# A minibinder against a bacterial DUF1795 domain-containing protein

A tryptophan on a helix of the target, a bacterial DUF1795 domain-containing protein, marks this binding site. A second tryptophan follows it in the chain, and charged, polar and small nonpolar side chains lie around the pair. The binder is a helical miniprotein of 77 residues.

Target sequence: MSDMTHLVRPDLHVALDCPVDWTVMELDEQAGLRASNPTDPRVALQVTYDESSSPLDEVSERLRNGLPEDALREPGTLRKGSVDTDGRANPLDPPLEALTFRARDGSFVYQVLVAVDTGHRWTVRLETLQRKEWWQESQTLETMLASLLLL

Starting binder sequence: SMLIILAIQRLRFFVDFYPEYLEGEEGEAFKRDIERVAAANDAVRTEEELREAERLSNEVFAVGQRLYGRVMGALEQ

Structure prediction before any mutation:
Amino acid sequence: MSDMTHLVRPDLHVALDCPVDWTVMELDEQAGLRASNPTDPRVALQVTYDESSSPLDEVSERLRNGLPEDALREPGTLRKGSVDTDGRANPLDPPLEALTFRARDGSFVYQVLVAVDTGHRWTVRLETLQRKEWWQESQTLETMLASLLLL
Amino acid sequence: SMLIILAIQRLRFFVDFYPEYLEGEEGEAFKRDIERVAAANDAVRTEEELREAERLSNEVFAVGQRLYGRVMGALEQ
Repeated sequence: MSDMTHLVRPDLHVALDCPVDWTVMELDEQAGLRASNPTDPRVALQVTYDESSSPLDEVSERLRNGLPEDALREPGTLRKGSVDTDGRANPLDPPLEALTFRARDGSFVYQVLVAVDTGHRWTVRLETLQRKEWWQESQTLETMLASLLLL
Repeated sequence: SMLIILAIQRLRFFVDFYPEYLEGEEGEAFKRDIERVAAANDAVRTEEELREAERLSNEVFAVGQRLYGRVMGALEQ
């Protein structure tokens, strides 16, 4: 069990739980954040938001062109949320369908999830390394992802 | 359960990336157990069924962690 802090950033269109000792950086060029392991910042979860009217299948084609040929495509979901008057993020049903790709580049292992909702697009990246610590590091990233709400 | 789904995807990824280290009866049993967890999680309707899916997933994840440790040990030699 790891100590988590709950981040609610409607200005960045996300809410999630993050280990209290992880580094959280806002992205410069777009709404989003990157939460990274302080002992190895290559282990991270990143989420970005932008405005897009492209349907998911067009987004999928462009994303696939940037991925290795052996990337594994899987269906997935991401949860939407809303912020109440107390500033808390609460999940909304139903979840959004998400395109999920898993890939490897040498020892670098990553997963990308993309969801679109009427003019809104979120891209989530989970980045890890194939090493002894991979099992535990992946579990941490999965816990963070399970807490993610798209605002 | 979303945590079970994500953990299953991690197990499948491990299986897909290291198939030569998971050949034989132990590896085949592990692959079958992953899919049994997936089916159990998909079938959950009650709290008792959820607890059983969690128990099964914990057992399979423990096996996966042990197998992964052996694979990483072999690769480091």

Every structure here is computed, and every change in binding is a prediction rather than a measurement.

In the starting model, the binder's first helix runs from target Ala146 past Glu142 and Trp134 to the strand residues Arg102, Arg104 and Val109. Its third helix meets target Trp134, Trp135 and Arg131. All mutations are in the binder, and each step is made from and compared with the best design so far, initially the starting design.

## The tryptophan pair and the neighbouring loop

Step 1 changes leucine 11 to phenylalanine and phenylalanine 14 to valine, and the variant ranks far worse. In the first helix, Leu11 rests on target Trp135 and Phe14 on Trp134. Enlarging one while shrinking the other may spoil the fit, but the variant cannot be placed reliably on the target, so its contacts are unknown.

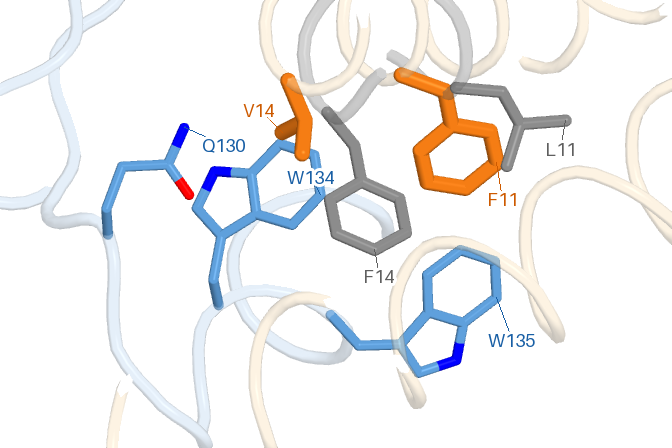
Leucine 11 to phenylalanine and phenylalanine 14 to valine, with old side chains gray, new ones orange, and target Gln130, Trp134 and Trp135 blue. The close-ups each come from a single predicted structure, whose polar contacts are dashed; the discussion ignores those that don't recur across predictions.

In step 2, arginine 10 to lysine with glutamine 65 to tyrosine ranks worse. Binder Arg10 forms a salt bridge with target Glu142, hydrogen-bonds to the Trp135 backbone and lies against Trp134, Ser138 and Gln139. Gln65, on the third helix, touches target Trp135. The new pose is uncertain; lysine keeps the charge but may miss arginine's flat, hydrogen-bonding tip.

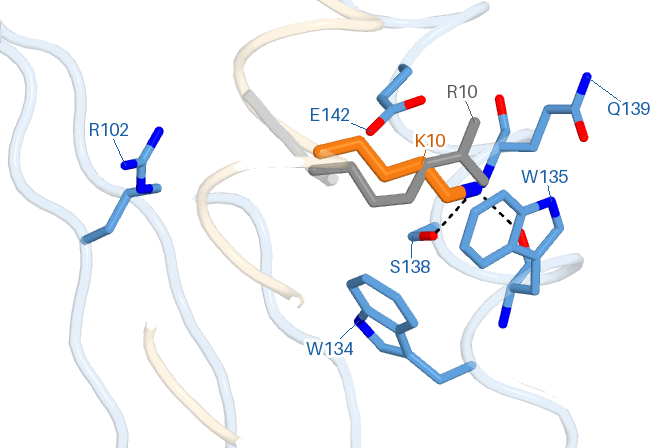
Arginine 10 to lysine, beside target Trp134, Trp135 and Glu142.

Step 3, phenylalanine 14 to lysine and tyrosine 18 to arginine, ranks far worse. Tyr18, in a binder loop, leans on and hydrogen-bonds to target Gln130, while Phe14 covers target Trp134. No dependable pose emerges. Two aromatic rings become positive charges, plausibly a poor match for a site already rich in arginine.

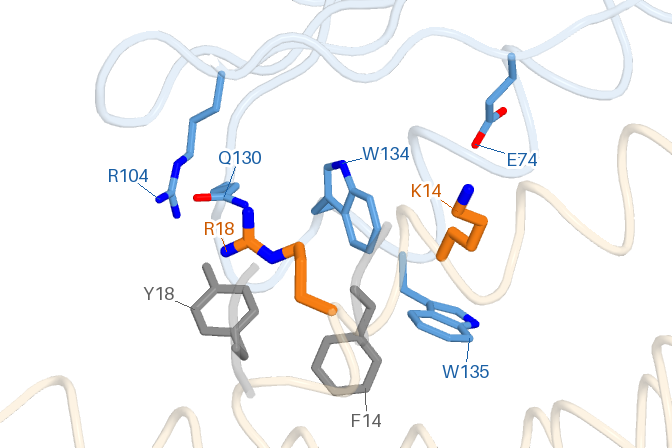
Phenylalanine 14 to lysine and tyrosine 18 to arginine, overlaid on the earlier pose near target Arg104, Gln130 and Trp134.

Changing methionine 72 to arginine and glutamate 76 to arginine in step 4 ranks worse. At the end of the third helix, Met72 lies against target Arg131 and Glu76 only grazes Lys132. Repulsion from this basic loop is a reasonable inference, though the model does not settle the new contacts.

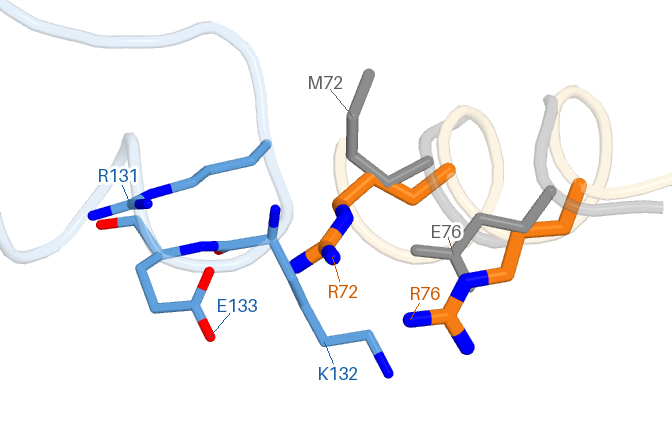
Methionine 72 to arginine and glutamate 76 to arginine, overlaid on the earlier pose beside target Arg131 and Lys132.

## The first helix and the edges of the site

Step 5 takes arginine 10 to glutamine and phenylalanine 17 to glutamine, and ranks worse. Neutral glutamine cannot keep the salt bridge to target Glu142, and it lacks the ring that binder Phe17 sets against target Arg104. Either loss could matter, and the variant's placement is unclear.

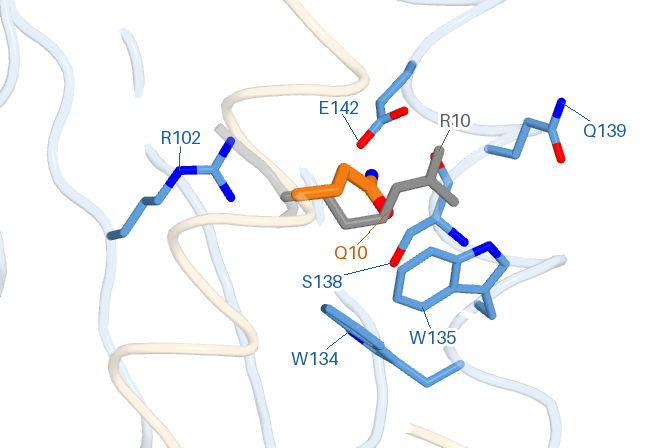
Arginine 10 to glutamine, overlaid on the earlier pose with target Trp134, Trp135 and Glu142.

With leucine 3 to glutamate and phenylalanine 13 to proline, step 6 ranks far worse. Binder Leu3 covers target Ala146, and Phe13 sits among target Arg102, Val109 and Trp134. There is no trustworthy new pose, but proline removes the ring and probably distorts the helix, while glutamate brings charge to a nonpolar contact.

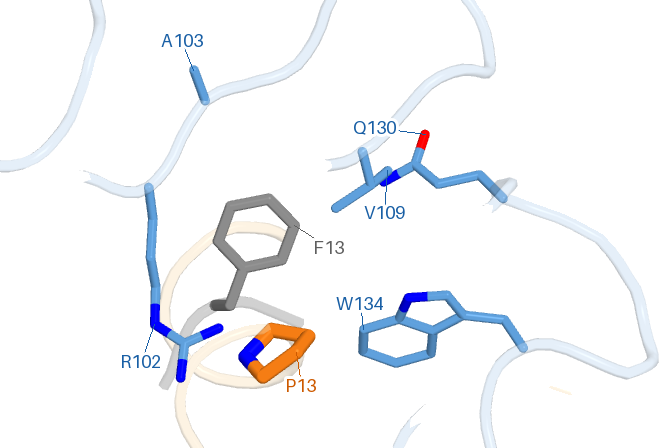
Phenylalanine 13 to proline, overlaid on the earlier pose among target Arg102, Val109 and Trp134.

Step 7 pairs methionine 2 to aspartate with methionine 72 to glutamate and ranks far worse. The methionines touch target Ala146 and Arg131, respectively. Although glutamate might seem a natural partner for arginine, no reliable pose shows that pairing. Lost nonpolar surface at either edge may be responsible.

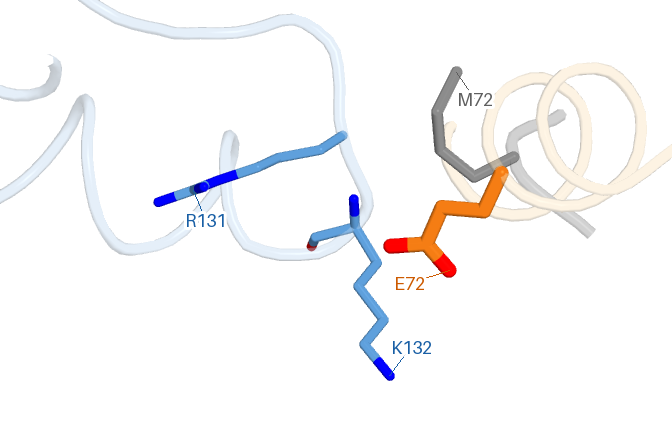
Methionine 72 to glutamate, next to target Arg131 and Lys132.

Tyrosine 18 to asparagine and glutamate 76 to tryptophan, in step 8, rank far worse. Asparagine may be too short to reach target Gln130 as tyrosine does, and tryptophan replaces an acid near target Lys132 with a bulky ring. Where either new side chain sits is unresolved.

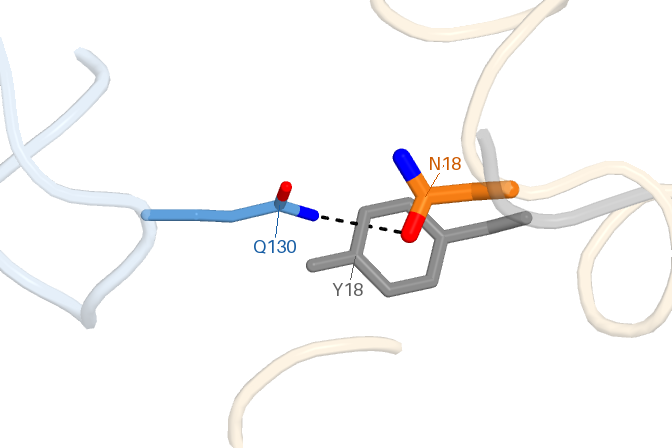
Tyrosine 18 to asparagine, with target Gln130.

Step 9 turns arginine 10 to tryptophan and phenylalanine 13 to glycine; it ranks far worse. Both original residues touch target Trp134. The new arrangement is uncertain, but tryptophan has no charge for target Glu142, and glycine offers Val109 of the target no side chain and tends to loosen helices.

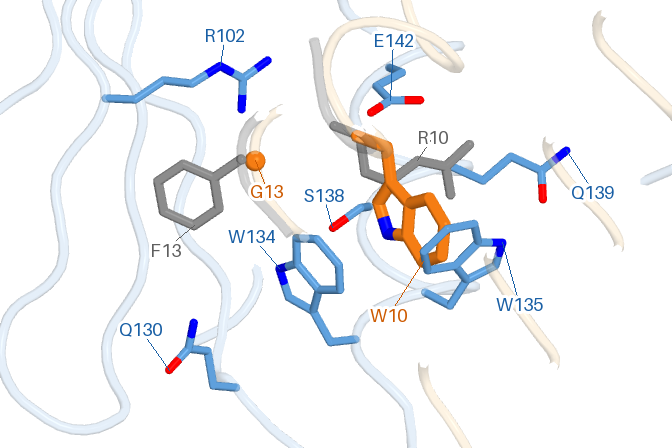
Arginine 10 to tryptophan and phenylalanine 13 to glycine, overlaid on the earlier pose near target Arg102, Trp134 and Glu142.

In step 10, leucine 3 to glutamate joins leucine 11 to glutamine, and the design ranks far worse. The leucines give target Ala146 and Trp135 nonpolar cover. Polar replacements are costlier to withdraw from water, a possible explanation that the doubtful pose cannot confirm.

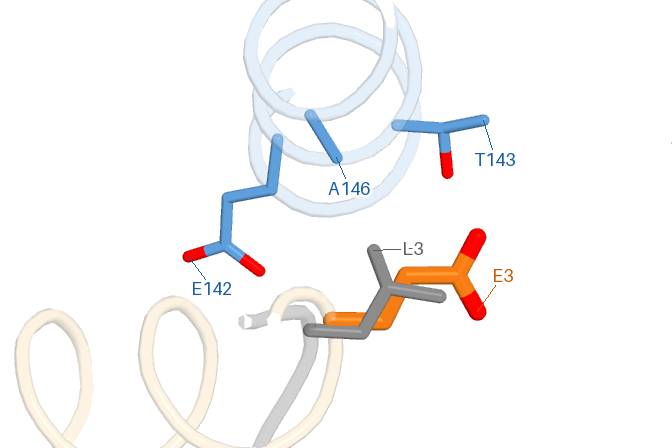
Leucine 3 to glutamate, near target Glu142, Thr143 and Ala146.

## Where the first and third helices meet the target

Step 11, glutamine 65 to isoleucine and tyrosine 68 to valine, ranks far worse. Binder Tyr68 spans both target tryptophans and hydrogen-bonds to the Arg131 backbone. Valine has neither that reach nor the hydroxyl, and both replacements branch close to the backbone, which may strain the helix. Their contacts remain undetermined.

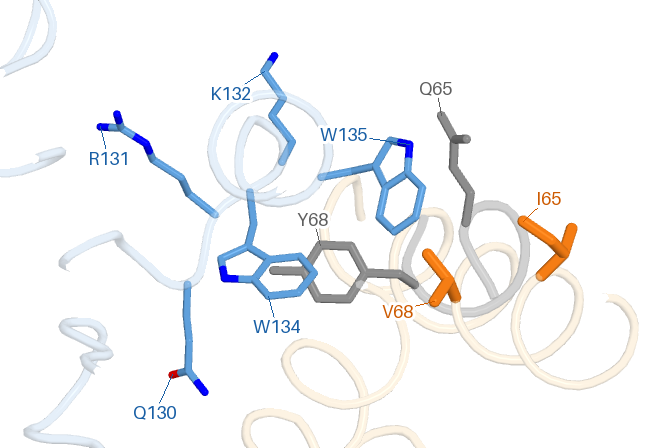
Glutamine 65 to isoleucine and tyrosine 68 to valine, beside target Arg131, Trp134 and Trp135.

Combining phenylalanine 14 to valine with glutamine 65 to methionine, step 12 ranks far worse. The old residues touch target Trp134 and Trp135, respectively; the new ones cannot be located with confidence. Together with steps 1 and 3, this suggests that the Phe14 ring matters, although it is never changed alone.

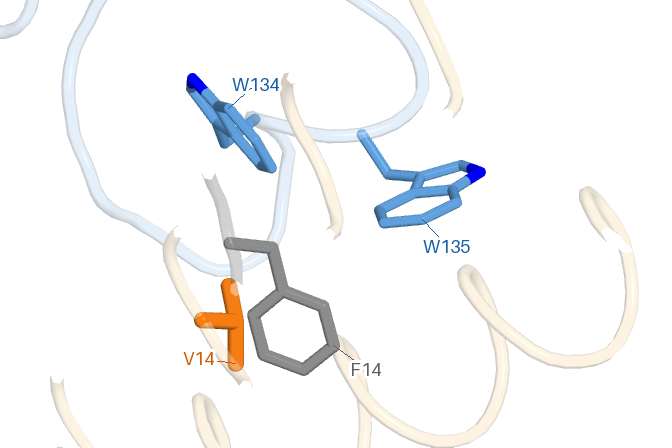
Phenylalanine 14 to valine, overlaid on the earlier pose by target Trp134 and Trp135.

Step 13 changes methionine 2 to asparagine and phenylalanine 17 to leucine, ranking far worse. Asparagine offers target Ala146 less nonpolar surface, and leucine lacks a flat face for target Arg104. Without a firm pose, both remain guesses at the cause.

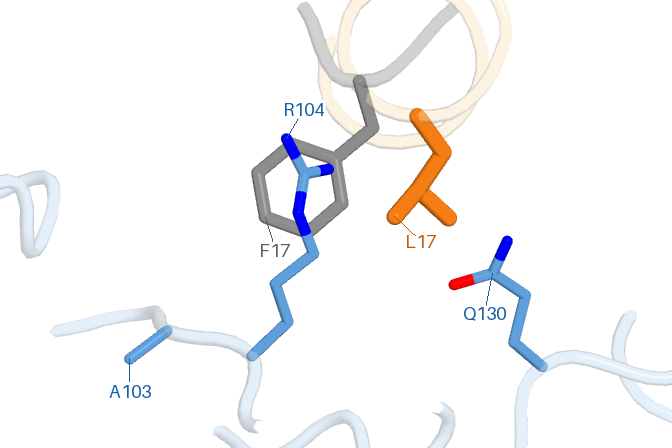
Phenylalanine 17 to leucine, near target Ala103, Arg104 and Gln130.

Arginine 10 to tyrosine and phenylalanine 13 to aspartate make up step 14, which ranks far worse. Target Glu142 loses its charged partner, and a small acid replaces the ring against target Val109 and Trp134. Any attraction to target Arg102 seems insufficient, though the new geometry is unreliable.

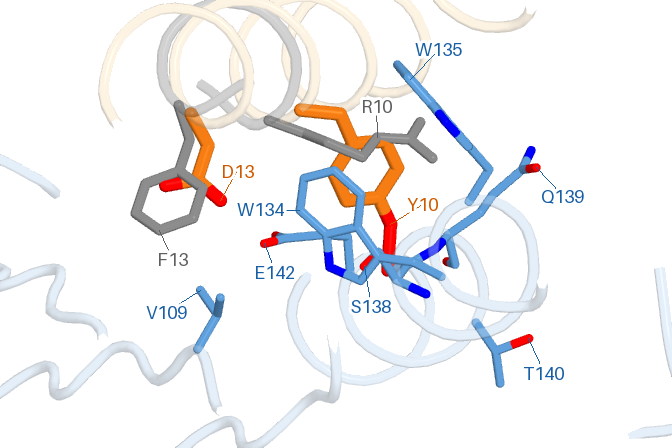
Arginine 10 to tyrosine and phenylalanine 13 to aspartate, with target Val109, Trp134 and Glu142.

In step 15, arginine 10 to histidine with tyrosine 68 to leucine ranks far worse. Histidine, shorter and mostly neutral, is probably a poor partner for target Glu142, and leucine's side chain cannot hydrogen-bond to the target's Arg131 backbone. The model finds no convincing placement.

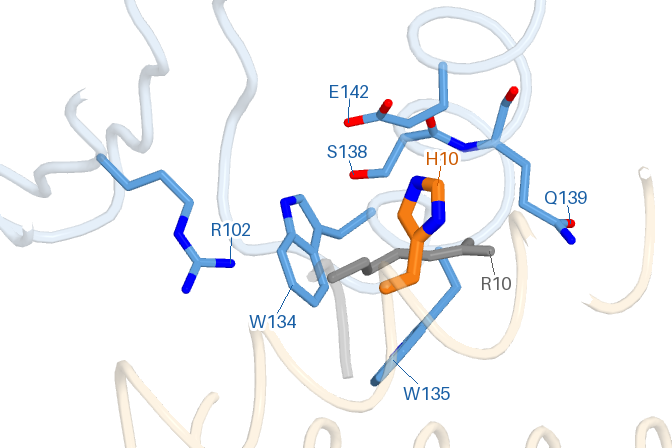
Arginine 10 to histidine, among target Trp134, Ser138 and Glu142.

Step 16 takes arginine 10 to isoleucine and glutamine 65 to methionine, and the result ranks far worse. Both positions flank target Trp135 and become nonpolar. Their new contacts are uncertain, but added hydrophobicity apparently does not replace the arginine's salt bridge and hydrogen bond. The starting design remains the best design so far.

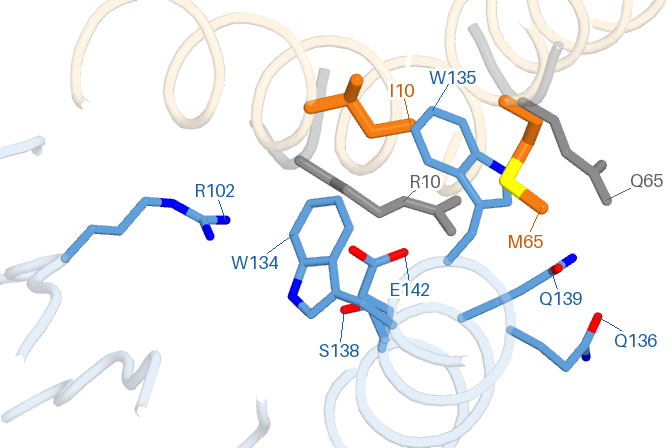
Arginine 10 to isoleucine and glutamine 65 to methionine, overlaid on the earlier pose around target Trp135, Gln139 and Glu142.

## The rim of the site and the tryptophan helix

With isoleucine 5 to phenylalanine and glycine 73 to aspartate, step 17 ranks better. Neither original residue has a lasting contact with the target. From the first helix, Phe5 now reaches target Gly76 and Thr100, while Asp73 on the third helix finds no consistent partner. Elsewhere, binder Phe13 gains target Gln111, binder Phe17 gains target Val109 and Trp134, and binder Met72 leaves target Arg131.

The larger ring plausibly widens the interface, but replacing glycine may also steady the helix, so the credit cannot be divided. Both mutations are carried forward.

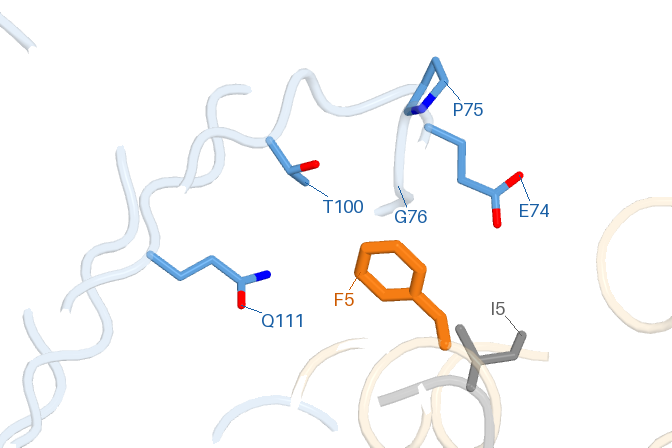
Isoleucine 5 to phenylalanine, near target Pro75, Gly76 and Thr100.

Step 18 changes phenylalanine 61 to aspartate and glutamate 76 to aspartate, and ranks far better. In the best design so far, Phe61 on the third helix rests on target Trp135. Asp61 keeps that contact and adds hydrogen bonds to target Trp135 and Gln139. Tryptophan's ring NH and glutamine's amide are both donors, which may explain why an acceptor suits this spot.

Binder Glu76 has a salt bridge to target Lys132 before this step, and the shorter Asp76 gives it up. Binder Phe5 gains target Pro75, Gln9 hydrogen-bonds to that proline's backbone, and Tyr68 settles against target Arg131. Meanwhile binder Arg10 loses target Ser138 and Gln139, and Phe13 loses target Gln111. Neither mutation is tested alone, and the pair is carried forward.

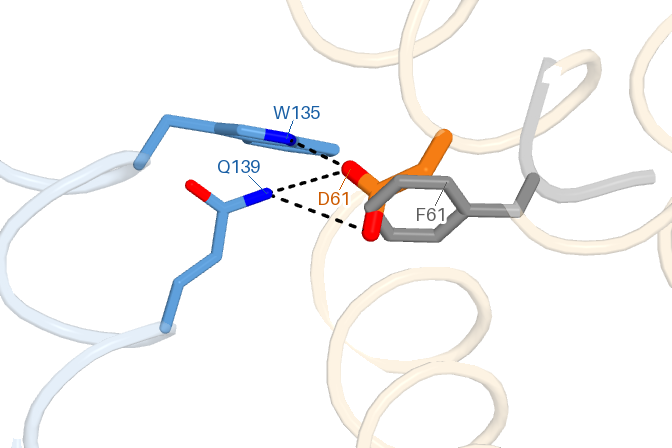
Phenylalanine 61 to aspartate, beside target Trp135 and Gln139.

In step 19, arginine 10 to asparagine with leucine 11 to isoleucine ranks far worse. Asn10 still touches target Trp134 and Glu142 and forms hydrogen bonds to Arg102 and Ser138, but the salt bridge is gone. Ile11 stays on target Trp135, as leucine does. Binder Phe14 gains target Trp134, while Phe5 and Gln9 both lose target Pro75. The new hydrogen bonds seem not to repay these losses, though isoleucine's shape may also contribute. Neither mutation is kept.

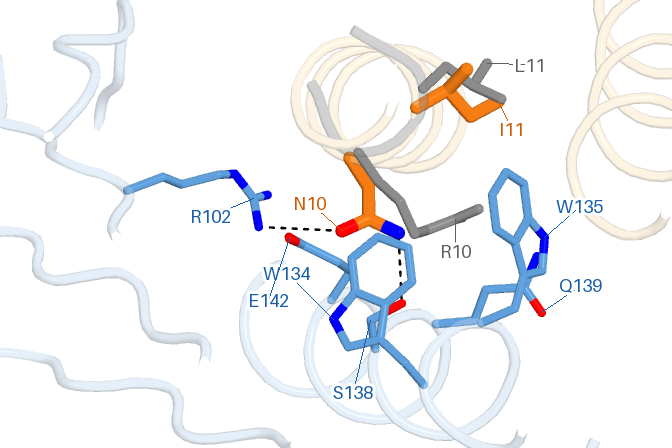
Arginine 10 to asparagine and leucine 11 to isoleucine, with target Arg102, Trp134, Trp135, Ser138 and Glu142.

## The whole interface

The best design overall comes from step 18 and ranks far better than the start in predicted binding. It carries isoleucine 5 to phenylalanine, phenylalanine 61 to aspartate, glycine 73 to aspartate and glutamate 76 to aspartate.

Final binder sequence: SMLIFLAIQRLRFFVDFYPEYLEGEEGEAFKRDIERVAAANDAVRTEEELREAERLSNEVDAVGQRLYGRVMDALDQ

Its interface is modelled with confidence. Here binder Asp73 forms a salt bridge with target Lys132, and binder Met72 lies along target Gln130, Arg131 and Lys132.

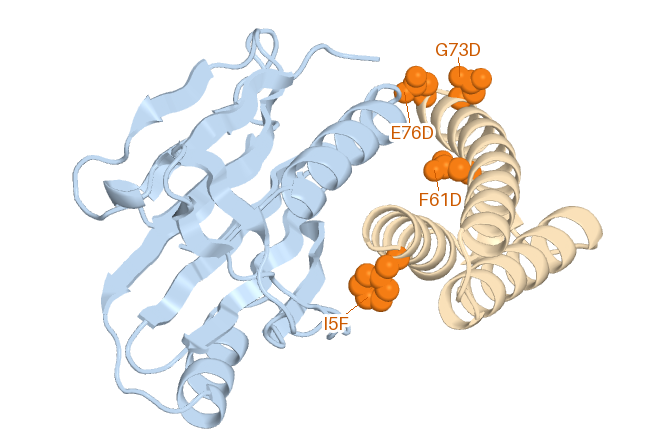
The final complex, with the target pale blue, the binder pale orange and side chains that differ from the start as orange spheres.

Because all mutations come in pairs, preferences at single positions are inferences. The predictions favor aromatic and nonpolar cover for target Trp134 and Trp135, supplied by binder Leu11, Phe13, Phe14 and Tyr68, with Gln65 alongside. They favor arginine at binder position 10, paired with target Glu142: every variant replacing it ranks lower, even the one with lysine.

Around that core, the favored design sets nonpolar Met2, Leu3 and Leu6 against target Ala146, and aromatic Phe5, Phe17 and Tyr18 against target Pro75, Arg104 and Gln130, respectively. It has a small hydrogen-bond acceptor at position 61 for target Trp135 and Gln139, and an acid within reach of target Lys132.

The predictions disfavor shrinking the central aromatic residues, making the nonpolar contacts polar, placing proline or glycine in the first helix, and bringing positive charge to the target's basic loop.